# Substitutions in an antibody Fv against a DUF3850 domain-containing protein

The starting design is an antibody Fv modelled against the strands of a DUF3850 domain-containing protein, with an adjoining loop and a helix completing the site. Structures and outcomes alike come from computation, not from an assay. Numbering is sequential along each chain and follows no antibody scheme.

Target: MSNTVHKKILPEYFDLVKKGIKKFELRKDEDDIQVNDFLVLDEWNGKEYTGRYVAEQVVYVLRNASQYGLMEGYCIIGFY

Starting design: VH: QVQLQQWGAGLLKPSETLSLTCGVYGESFSRDRWSWVRQPPGKRLEWIGEINNLRFTNYHPSLKSRVTISLDMSKNQFSLNLTSVTAADTAVYFCARFDQDGELEDYPWGQGTLVTVSS VL: DIQMTQSPSFVSASVGDRVTITCRASQGIDKYLAWYQQKPGKAPKLVIYAASTLQSGVPSRFSGSGSGTEFTLTISSLQPEDFATYYCQHAGYYTSFGQGTKLEIK

Predicted complex (target, then binder):
Amino acid sequence: MSNTVHKKILPEYFDLVKKGIKKFELRKDEDDIQVNDFLVLDEWNGKEYTGRYVAEQVVYVLRNASQYGLMEGYCIIGFY
Amino acid sequence: QVQLQQWGAGLLKPSETLSLTCGVYGESFSRDRWSWVRQPPGKRLEWIGEINNLRFTNYHPSLKSRVTISLDMSKNQFSLNLTSVTAADTAVYFCARFDQDGELEDYPWGQGTLVTVSS
Amino acid sequence: DIQMTQSPSFVSASVGDRVTITCRASQGIDKYLAWYQQKPGKAPKLVIYAASTLQSGVPSRFSGSGSGTEFTLTISSLQPEDFATYYCQHAGYYTSFGQGTKLEIK
Repeated sequence: MSNTVHKKILPEYFDLVKKGIKKFELRKDEDDIQVNDFLVLDEWNGKEYTGRYVAEQVVYVLRNASQYGLMEGYCIIGFY
Repeated sequence: QVQLQQWGAGLLKPSETLSLTCGVYGESFSRDRWSWVRQPPGKRLEWIGEINNLRFTNYHPSLKSRVTISLDMSKNQFSLNLTSVTAADTAVYFCARFDQDGELEDYPWGQGTLVTVSS
Repeated sequence: DIQMTQSPSFVSASVGDRVTITCRASQGIDKYLAWYQQKPGKAPKLVIYAASTLQSGVPSRFSGSGSGTEFTLTISSLQPEDFATYYCQHAGYYTSFGQGTKLEIK
């Protein structure tokens, strides 16, 4: 069973994900997100949720990559 | 442009499963929010849930345990199953496509299906 | 979950009147509010989206305004075909509809 993980996203980055230009998110690894989970990006304008969201299916998660400059406890979540 | 047509049985007994299908004509499924909404007689519109082209489903919390929305890409159709119906589920059921970002000017609805659950 | 509250629930008005209907969201929703018109036995029809953008084919006597939590739909000069029930809608993560405002001829 796949899980759904919600994250806030600022409008500039929301638009890039919606257009298919930005295909990843760099986040603190606090939700144990897995391949095949849904990542739901809820647009947050700095004051309130706008109501816009995108749901992406996770295809890859980079973890434990501090030797390459990824801060400990963070992950890069890839989606199509 | 885009047209939605819906079908399914309109008369059910308590405990049966409501099953409706919505056909999408004029385009393929997209990232949009392909939704089911119902309206009990004389009452407000109630959103049931939605599905997108990746089969991500999002259901109203009060119905989540009884609702399944499914997508058939080959037939360009999406469907609603609502289990364990009671008289409270009597309503006109609509399929629809919503878009909140204002980039689409076409928010089509199906023609509606009256579903009556006998007592 | 966001609650949408419309007022008034009922309007009795004459042809040519200016009518204003309000919708309040229980929390801020930016500009992402739609207005629908529904006639008996029919599916709702989109009138306004993104608070103030007029849907194609809708007469210019319809206008919408607001952001955040307070929104209005205005009909500047009521016509016979405008008698219907009007709903506001926010399609956030969970979609919410207002309870409706029935507009009847006086």

Heavy Phe56 and light Tyr93 lie on the strands, where target Tyr53 also meets heavy Arg33 and Glu50. Heavy Asp101 and Glu103 pair with target Lys18 in the helix, while light Asp30 and Tyr32 rest against the loop around target Thr50.

## 1. Heavy R31Y

Heavy R31Y places the design below the start in predicted binding. Arg31, in heavy CDR-H1, forms a salt bridge with target Glu56, whereas tyrosine only grazes target Glu56 and Lys18. Losing the charge pair probably outweighs a new hydrogen bond from heavy Gln100 to the backbone of target Gly51.

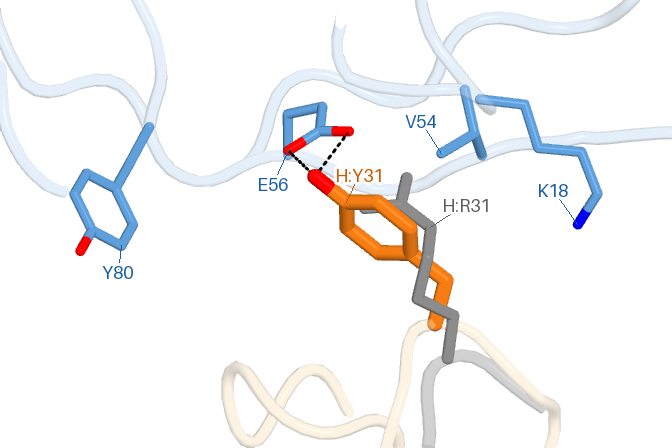
Heavy R31Y, with the old side chain gray, the new one orange, and target Lys18, Val54, Glu56 and Tyr80 blue. These views use one predicted model apiece and draw its polar contacts as dashes; a bond that most other predictions lack is treated as absent in the text.

## 2. Light Y93G

As a result of light Y93G, predicted affinity is lost. The CDR-L3 tyrosine covers target His6, Val40 and Tyr53, while glycine offers only a backbone hydrogen bond to target Gly51. Light Gln27 and Gly28 gain bonds to the loop, but heavy Arg33 leaves target Tyr53 and other contacts lapse. The new bonds apparently cannot replace the ring's packing.

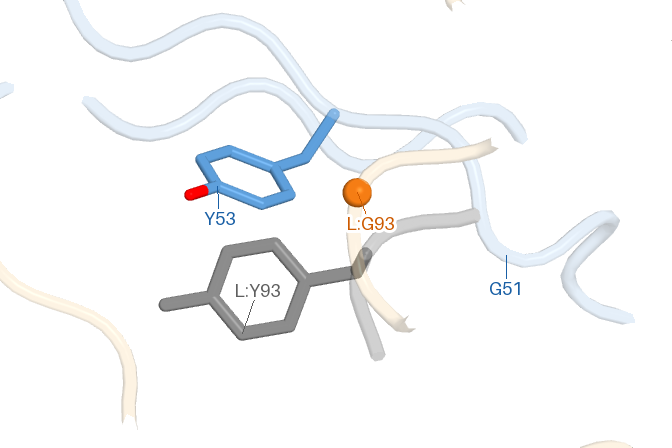
Light Y93G near target Gly51 and Tyr53, with the old binder laid onto the new pose.

## 3. Light A91P

Introducing light A91P raises predicted binding, and this becomes the working design. Both residues merely brush target Gly51, and heavy Asp101 stops packing against target Arg52, so the contacts do not explain the gain. Proline may stiffen CDR-L3 in a useful shape.

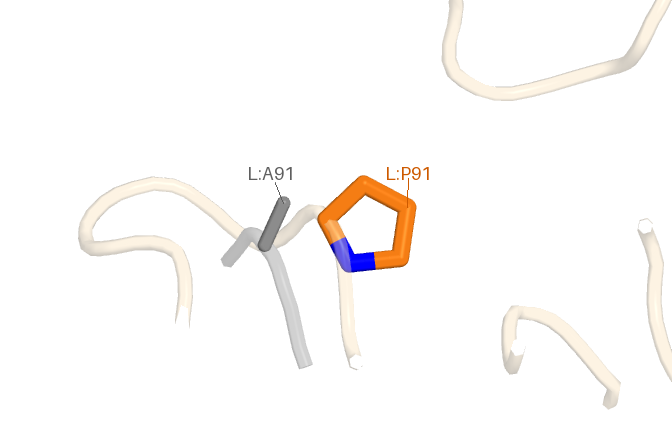
Light A91P, with no target residue close enough to be drawn.

## 4. Light I29V and T95W

Together, light I29V and T95W are expected to strengthen the complex, and both are carried forward. Valine, like isoleucine, skims target Glu48, Tyr49 and Thr50, and light position 95 has no steady target contact before or after. Heavy Asp101 gains packing against target Lys18. The benefit may be indirect, and this design alone cannot assign it to either substitution.

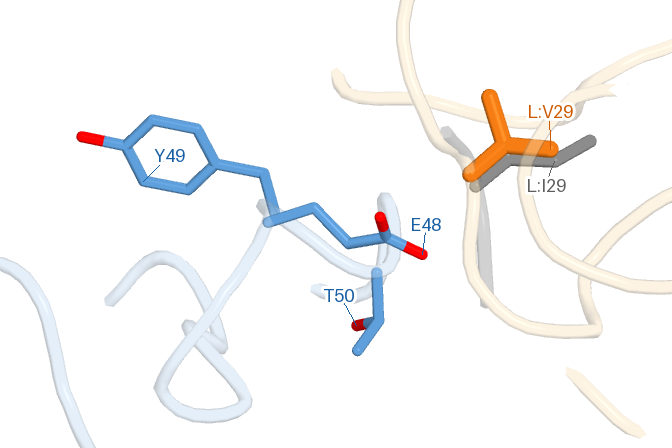
Light I29V beside target Glu48, Tyr49 and Thr50.

## 5. Heavy E50F

With heavy E50F, modelled affinity falls. The CDR-H2 glutamate hydrogen-bonds to target Tyr53, while phenylalanine can only lie against it. Heavy Asn58 picks up a bond to that tyrosine and CDR-H3 gains salt bridges, but light Tyr93 loses target Val40. A hydrogen-bond acceptor seems to suit this position better than a ring.

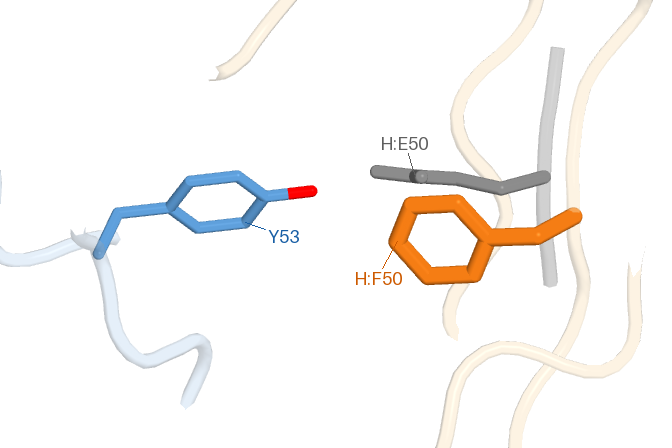
Heavy E50F beside target Tyr53.

## 6. Light D30L

Light D30L puts predicted binding far below that of the working design. The CDR-L1 aspartate hydrogen-bonds to target Asn45, makes a backbone hydrogen bond with target Glu48 and rests on target Thr50. Leucine keeps only the last contact, suggesting that this polar loop prefers a small, polar partner.

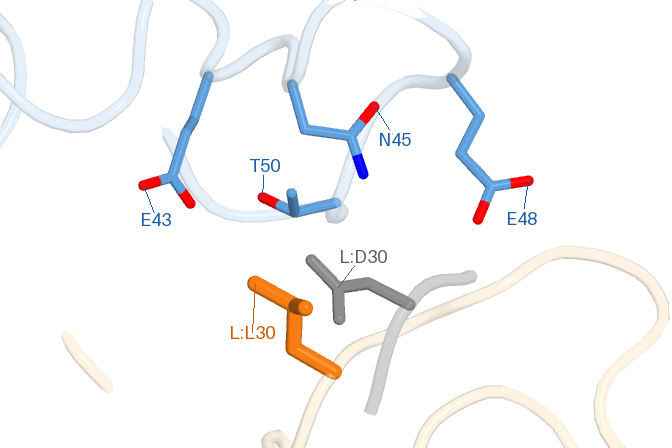
Light D30L with target Glu43, Asn45, Glu48 and Thr50.

## 7. Heavy L54A

After heavy L54A, predicted affinity is neither gained nor lost, and leucine stays. Leucine leans on target Phe38, which alanine scarcely reaches. That contact appears dispensable, perhaps because heavy Phe56 also covers the same ring.

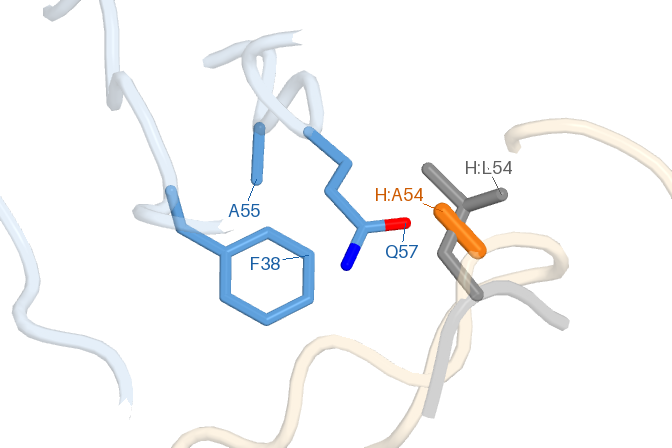
Heavy L54A near target Phe38, Ala55 and Gln57.

## 8. Heavy E50P and N58R

Introducing heavy E50P and N58R sharply lowers predicted binding. Proline gives up the glutamate's hydrogen bond to target Tyr53, while arginine bonds to and packs against that tyrosine, which asparagine hardly touched. Despite new CDR-H3 contacts, heavy Phe56 loses its packing with target Tyr53, and heavy Asp101 with target Lys18. Proline may distort the backbone or arginine may crowd the site; their effects cannot be separated.

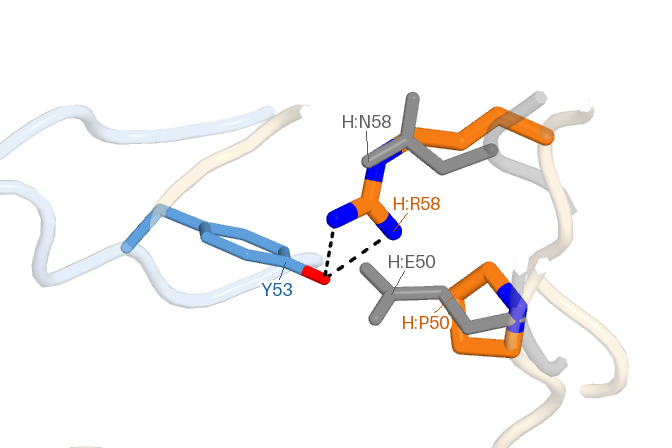
Heavy E50P and N58R around target Tyr53.

## 9. Heavy Q100R

Heavy Q100R is expected to leave the complex about as strong, and is not kept. The CDR-H3 glutamine sits loosely by target Tyr53, Val54 and Ala55. Arginine packs against target Lys18 and Val54 and hydrogen-bonds to the lysine's backbone. The cost of placing a positive charge near lysine may cancel these gains.

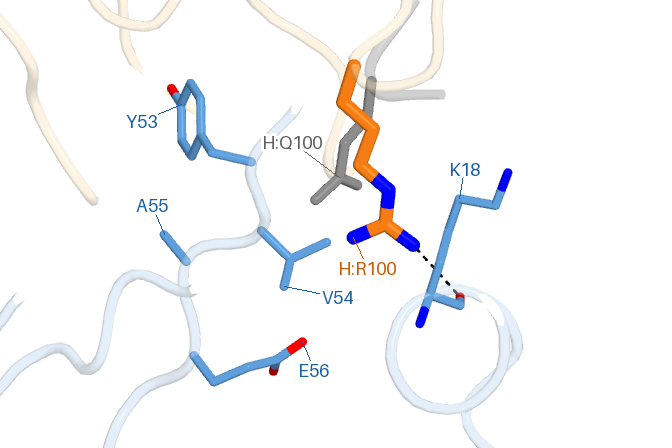
Heavy Q100R with target Lys18 and Tyr53 through Glu56.

## 10. Heavy N52L

Through heavy N52L, computed affinity rises, giving a new working design. Asparagine only grazes target Ala55, whereas leucine lies along target Tyr53, Val54 and Ala55, a largely nonpolar stretch of strand that plausibly favors a hydrophobic partner.

The surroundings adjust too. Heavy Asn53 gains a hydrogen bond to the backbone of target Ala55, and heavy Arg55 to target Gln57. Heavy Asp32 forms a salt bridge with target Lys18, while heavy Arg31 releases target Glu56.

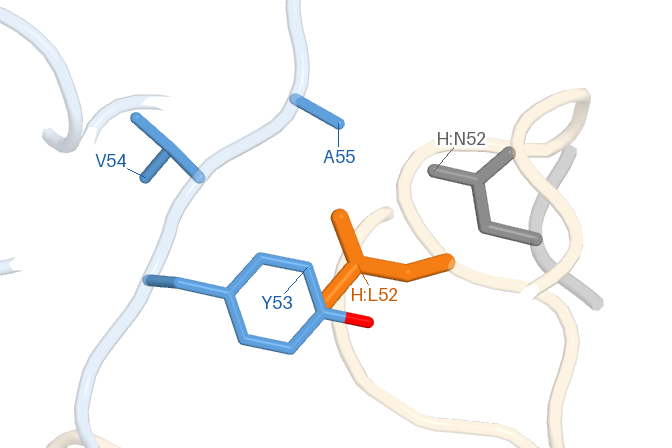
Heavy N52L beside target Tyr53, Val54 and Ala55.

## 11. Heavy N53K and light G92A

Heavy N53K with light G92A ranks far below the working design in predicted binding. The asparagine hydrogen-bonds to target Glu56 and the backbone of target Ala55, but lysine finds no lasting partner. Heavy Leu52 loses target Val54 and Ala55, and the heavy Asp32 salt bridge gives way to that of heavy Arg31. Light position 92 brushes target Gly51 either way. The contacts point toward the lysine, though alanine could also strain CDR-L3.

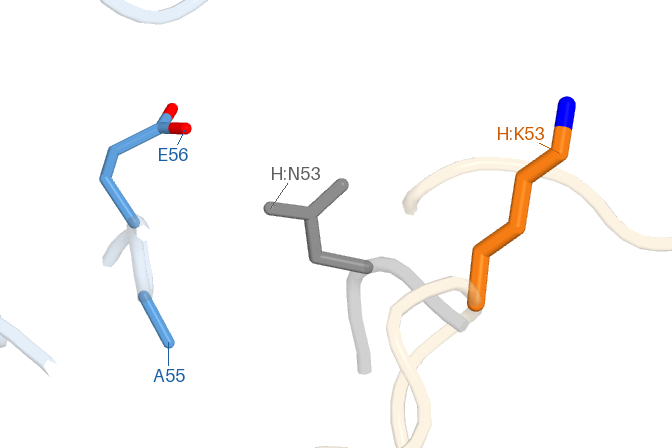
Heavy N53K near target Ala55 and Glu56.

## 12. Heavy D101W

As a result of heavy D101W, modelled affinity drops. Aspartate forms salt bridges with target Lys18 and Arg52, while tryptophan offers only packing, against target Phe14 and Lys18. Heavy Asp32 also loses its salt bridge, and heavy Leu52 its contact with target Ala55. This basic patch seems to favor charge over bulk.

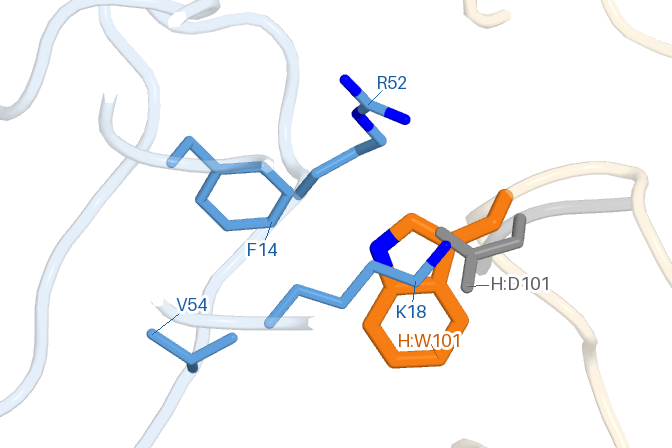
Heavy D101W with target Phe14, Lys18, Arg52 and Val54.

## 13. Light D30Y

Introducing light D30Y greatly lowers predicted binding. Tyrosine keeps the backbone bond with target Glu48 and the packing on target Thr50, and even removes a like charge near that glutamate. Elsewhere, heavy Asp32 loses its salt bridge and heavy Arg31 regains its own. The local contacts do not explain so large a loss.

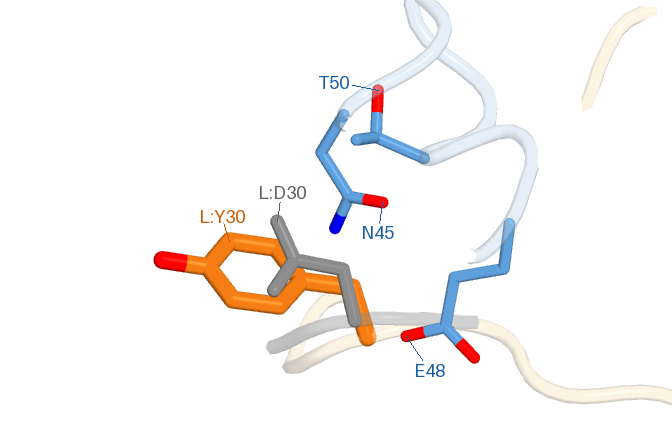
Light D30Y beside target Asn45, Glu48 and Thr50.

## 14. Heavy R55K

Heavy R55K is expected to leave binding essentially unchanged, and arginine stays. Both residues lie against target Phe38 and hydrogen-bond to target Gln57, so either long, basic side chain appears adequate.

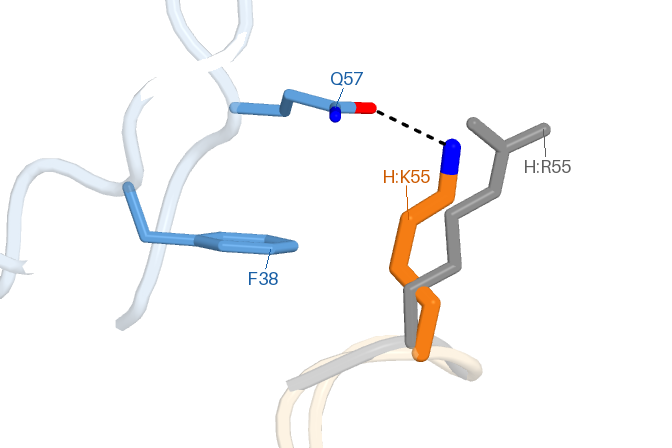
Heavy R55K with target Phe38 and Gln57.

## 15. Light D30L

With light D30L, now in the design carrying heavy Leu52, predicted affinity again falls steeply. Leucine packs against target Glu48 and Thr50 but loses the backbone bond, and light Tyr32 loses its hydrogen bond to target Arg52. Aspartate has no bond to target Asn45 here, and tyrosine fared poorly despite keeping the backbone bond, so neither bond alone explains the preference for aspartate.

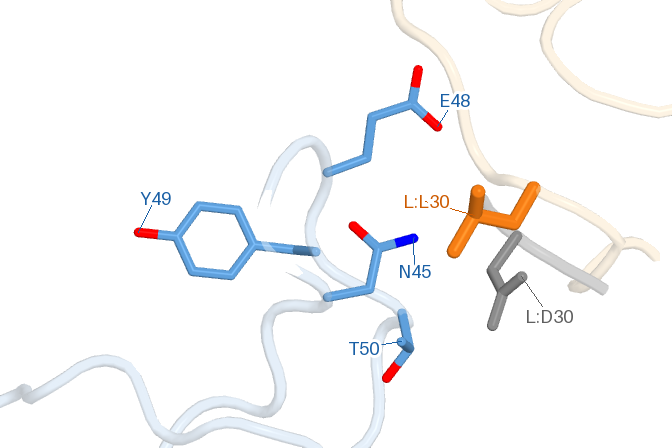
Light D30L near target Asn45, Glu48, Tyr49 and Thr50.

## 16. Light V29I

Light V29I comes out level with the working design in predicted binding, and valine remains. Either residue only skims target Glu48, Tyr49 and Thr50. This reversal suggests that light T95W supplied the gain in design 4, although the background has since changed.

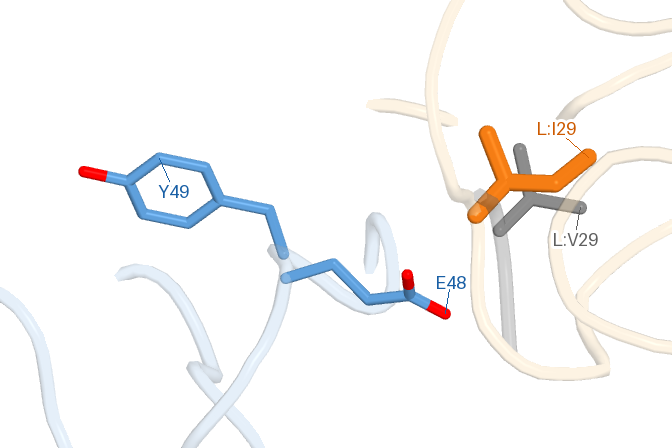
Light V29I beside target Glu48 and Tyr49.

## 17. Heavy F56V

As a result of heavy F56V, much predicted affinity is lost. Phenylalanine spans target Thr4, Phe38, Val40, Tyr53 and Ala55, a surface that valine is probably too small to cover. The variant cannot be placed reliably on the target, so its contacts are unknown.

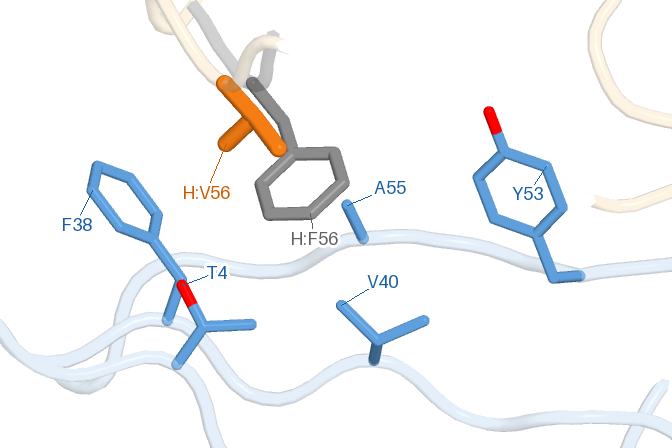
Heavy F56V with target Thr4, Phe38, Val40, Tyr53 and Ala55.

## 18. Light D30R

Introducing light D30R severely lowers predicted binding. Aspartate rests on target Thr50 close to the like charge of target Glu48, so arginine might seem a natural partner, yet no dependable binding arrangement emerges. Taken with leucine and tyrosine, this suggests a need for aspartate's compact shape, its acidity, or both.

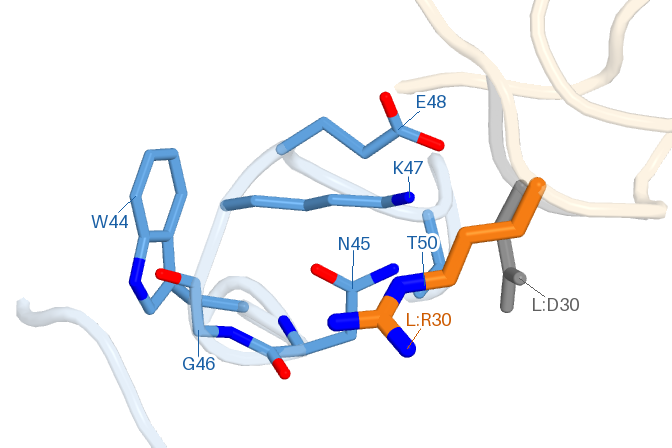
Light D30R laid onto the earlier design's pose, near target Trp44 through Glu48 and Thr50.

## The final design and the target's preferences

The best design overall is design 10, which carries heavy N52L and light I29V, A91P and T95W. Its predicted binding is far better than that of the start, and its interface is modelled with confidence.

Final design: VH: QVQLQQWGAGLLKPSETLSLTCGVYGESFSRDRWSWVRQPPGKRLEWIGEILNLRFTNYHPSLKSRVTISLDMSKNQFSLNLTSVTAADTAVYFCARFDQDGELEDYPWGQGTLVTVSS VL: DIQMTQSPSFVSASVGDRVTITCRASQGVDKYLAWYQQKPGKAPKLVIYAASTLQSGVPSRFSGSGSGTEFTLTISSLQPEDFATYYCQHPGYYWSFGQGTKLEIK

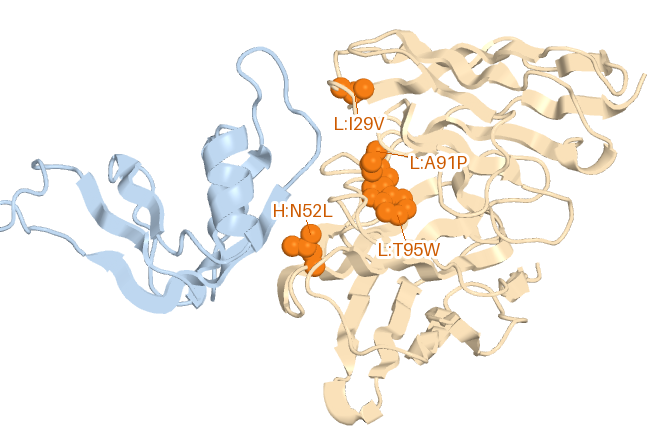
The whole final complex, with the target pale blue, the binder pale orange, and side chains that differ from the start as orange spheres.

The predictions favor hydrophobic cover for the target's strands: aromatic rings at heavy 56 and light 93, and leucine at heavy 52. Around these they favor matched polar groups, with heavy Glu50 bonding to target Tyr53, heavy Asp101 pairing with target Lys18 and Arg52, light Asp30 against the loop, and probably heavy Asn53 beside target Ala55 and Glu56. Light Pro91, and probably light Trp95, appear to help indirectly, while heavy 54, 55 and 100 tolerate the substitutions tried.

They disfavor shrinking the aromatic anchors or exchanging the interface acids for bulky side chains, above all at light 30, even where the replacement appears to add packing or relieve a charge clash.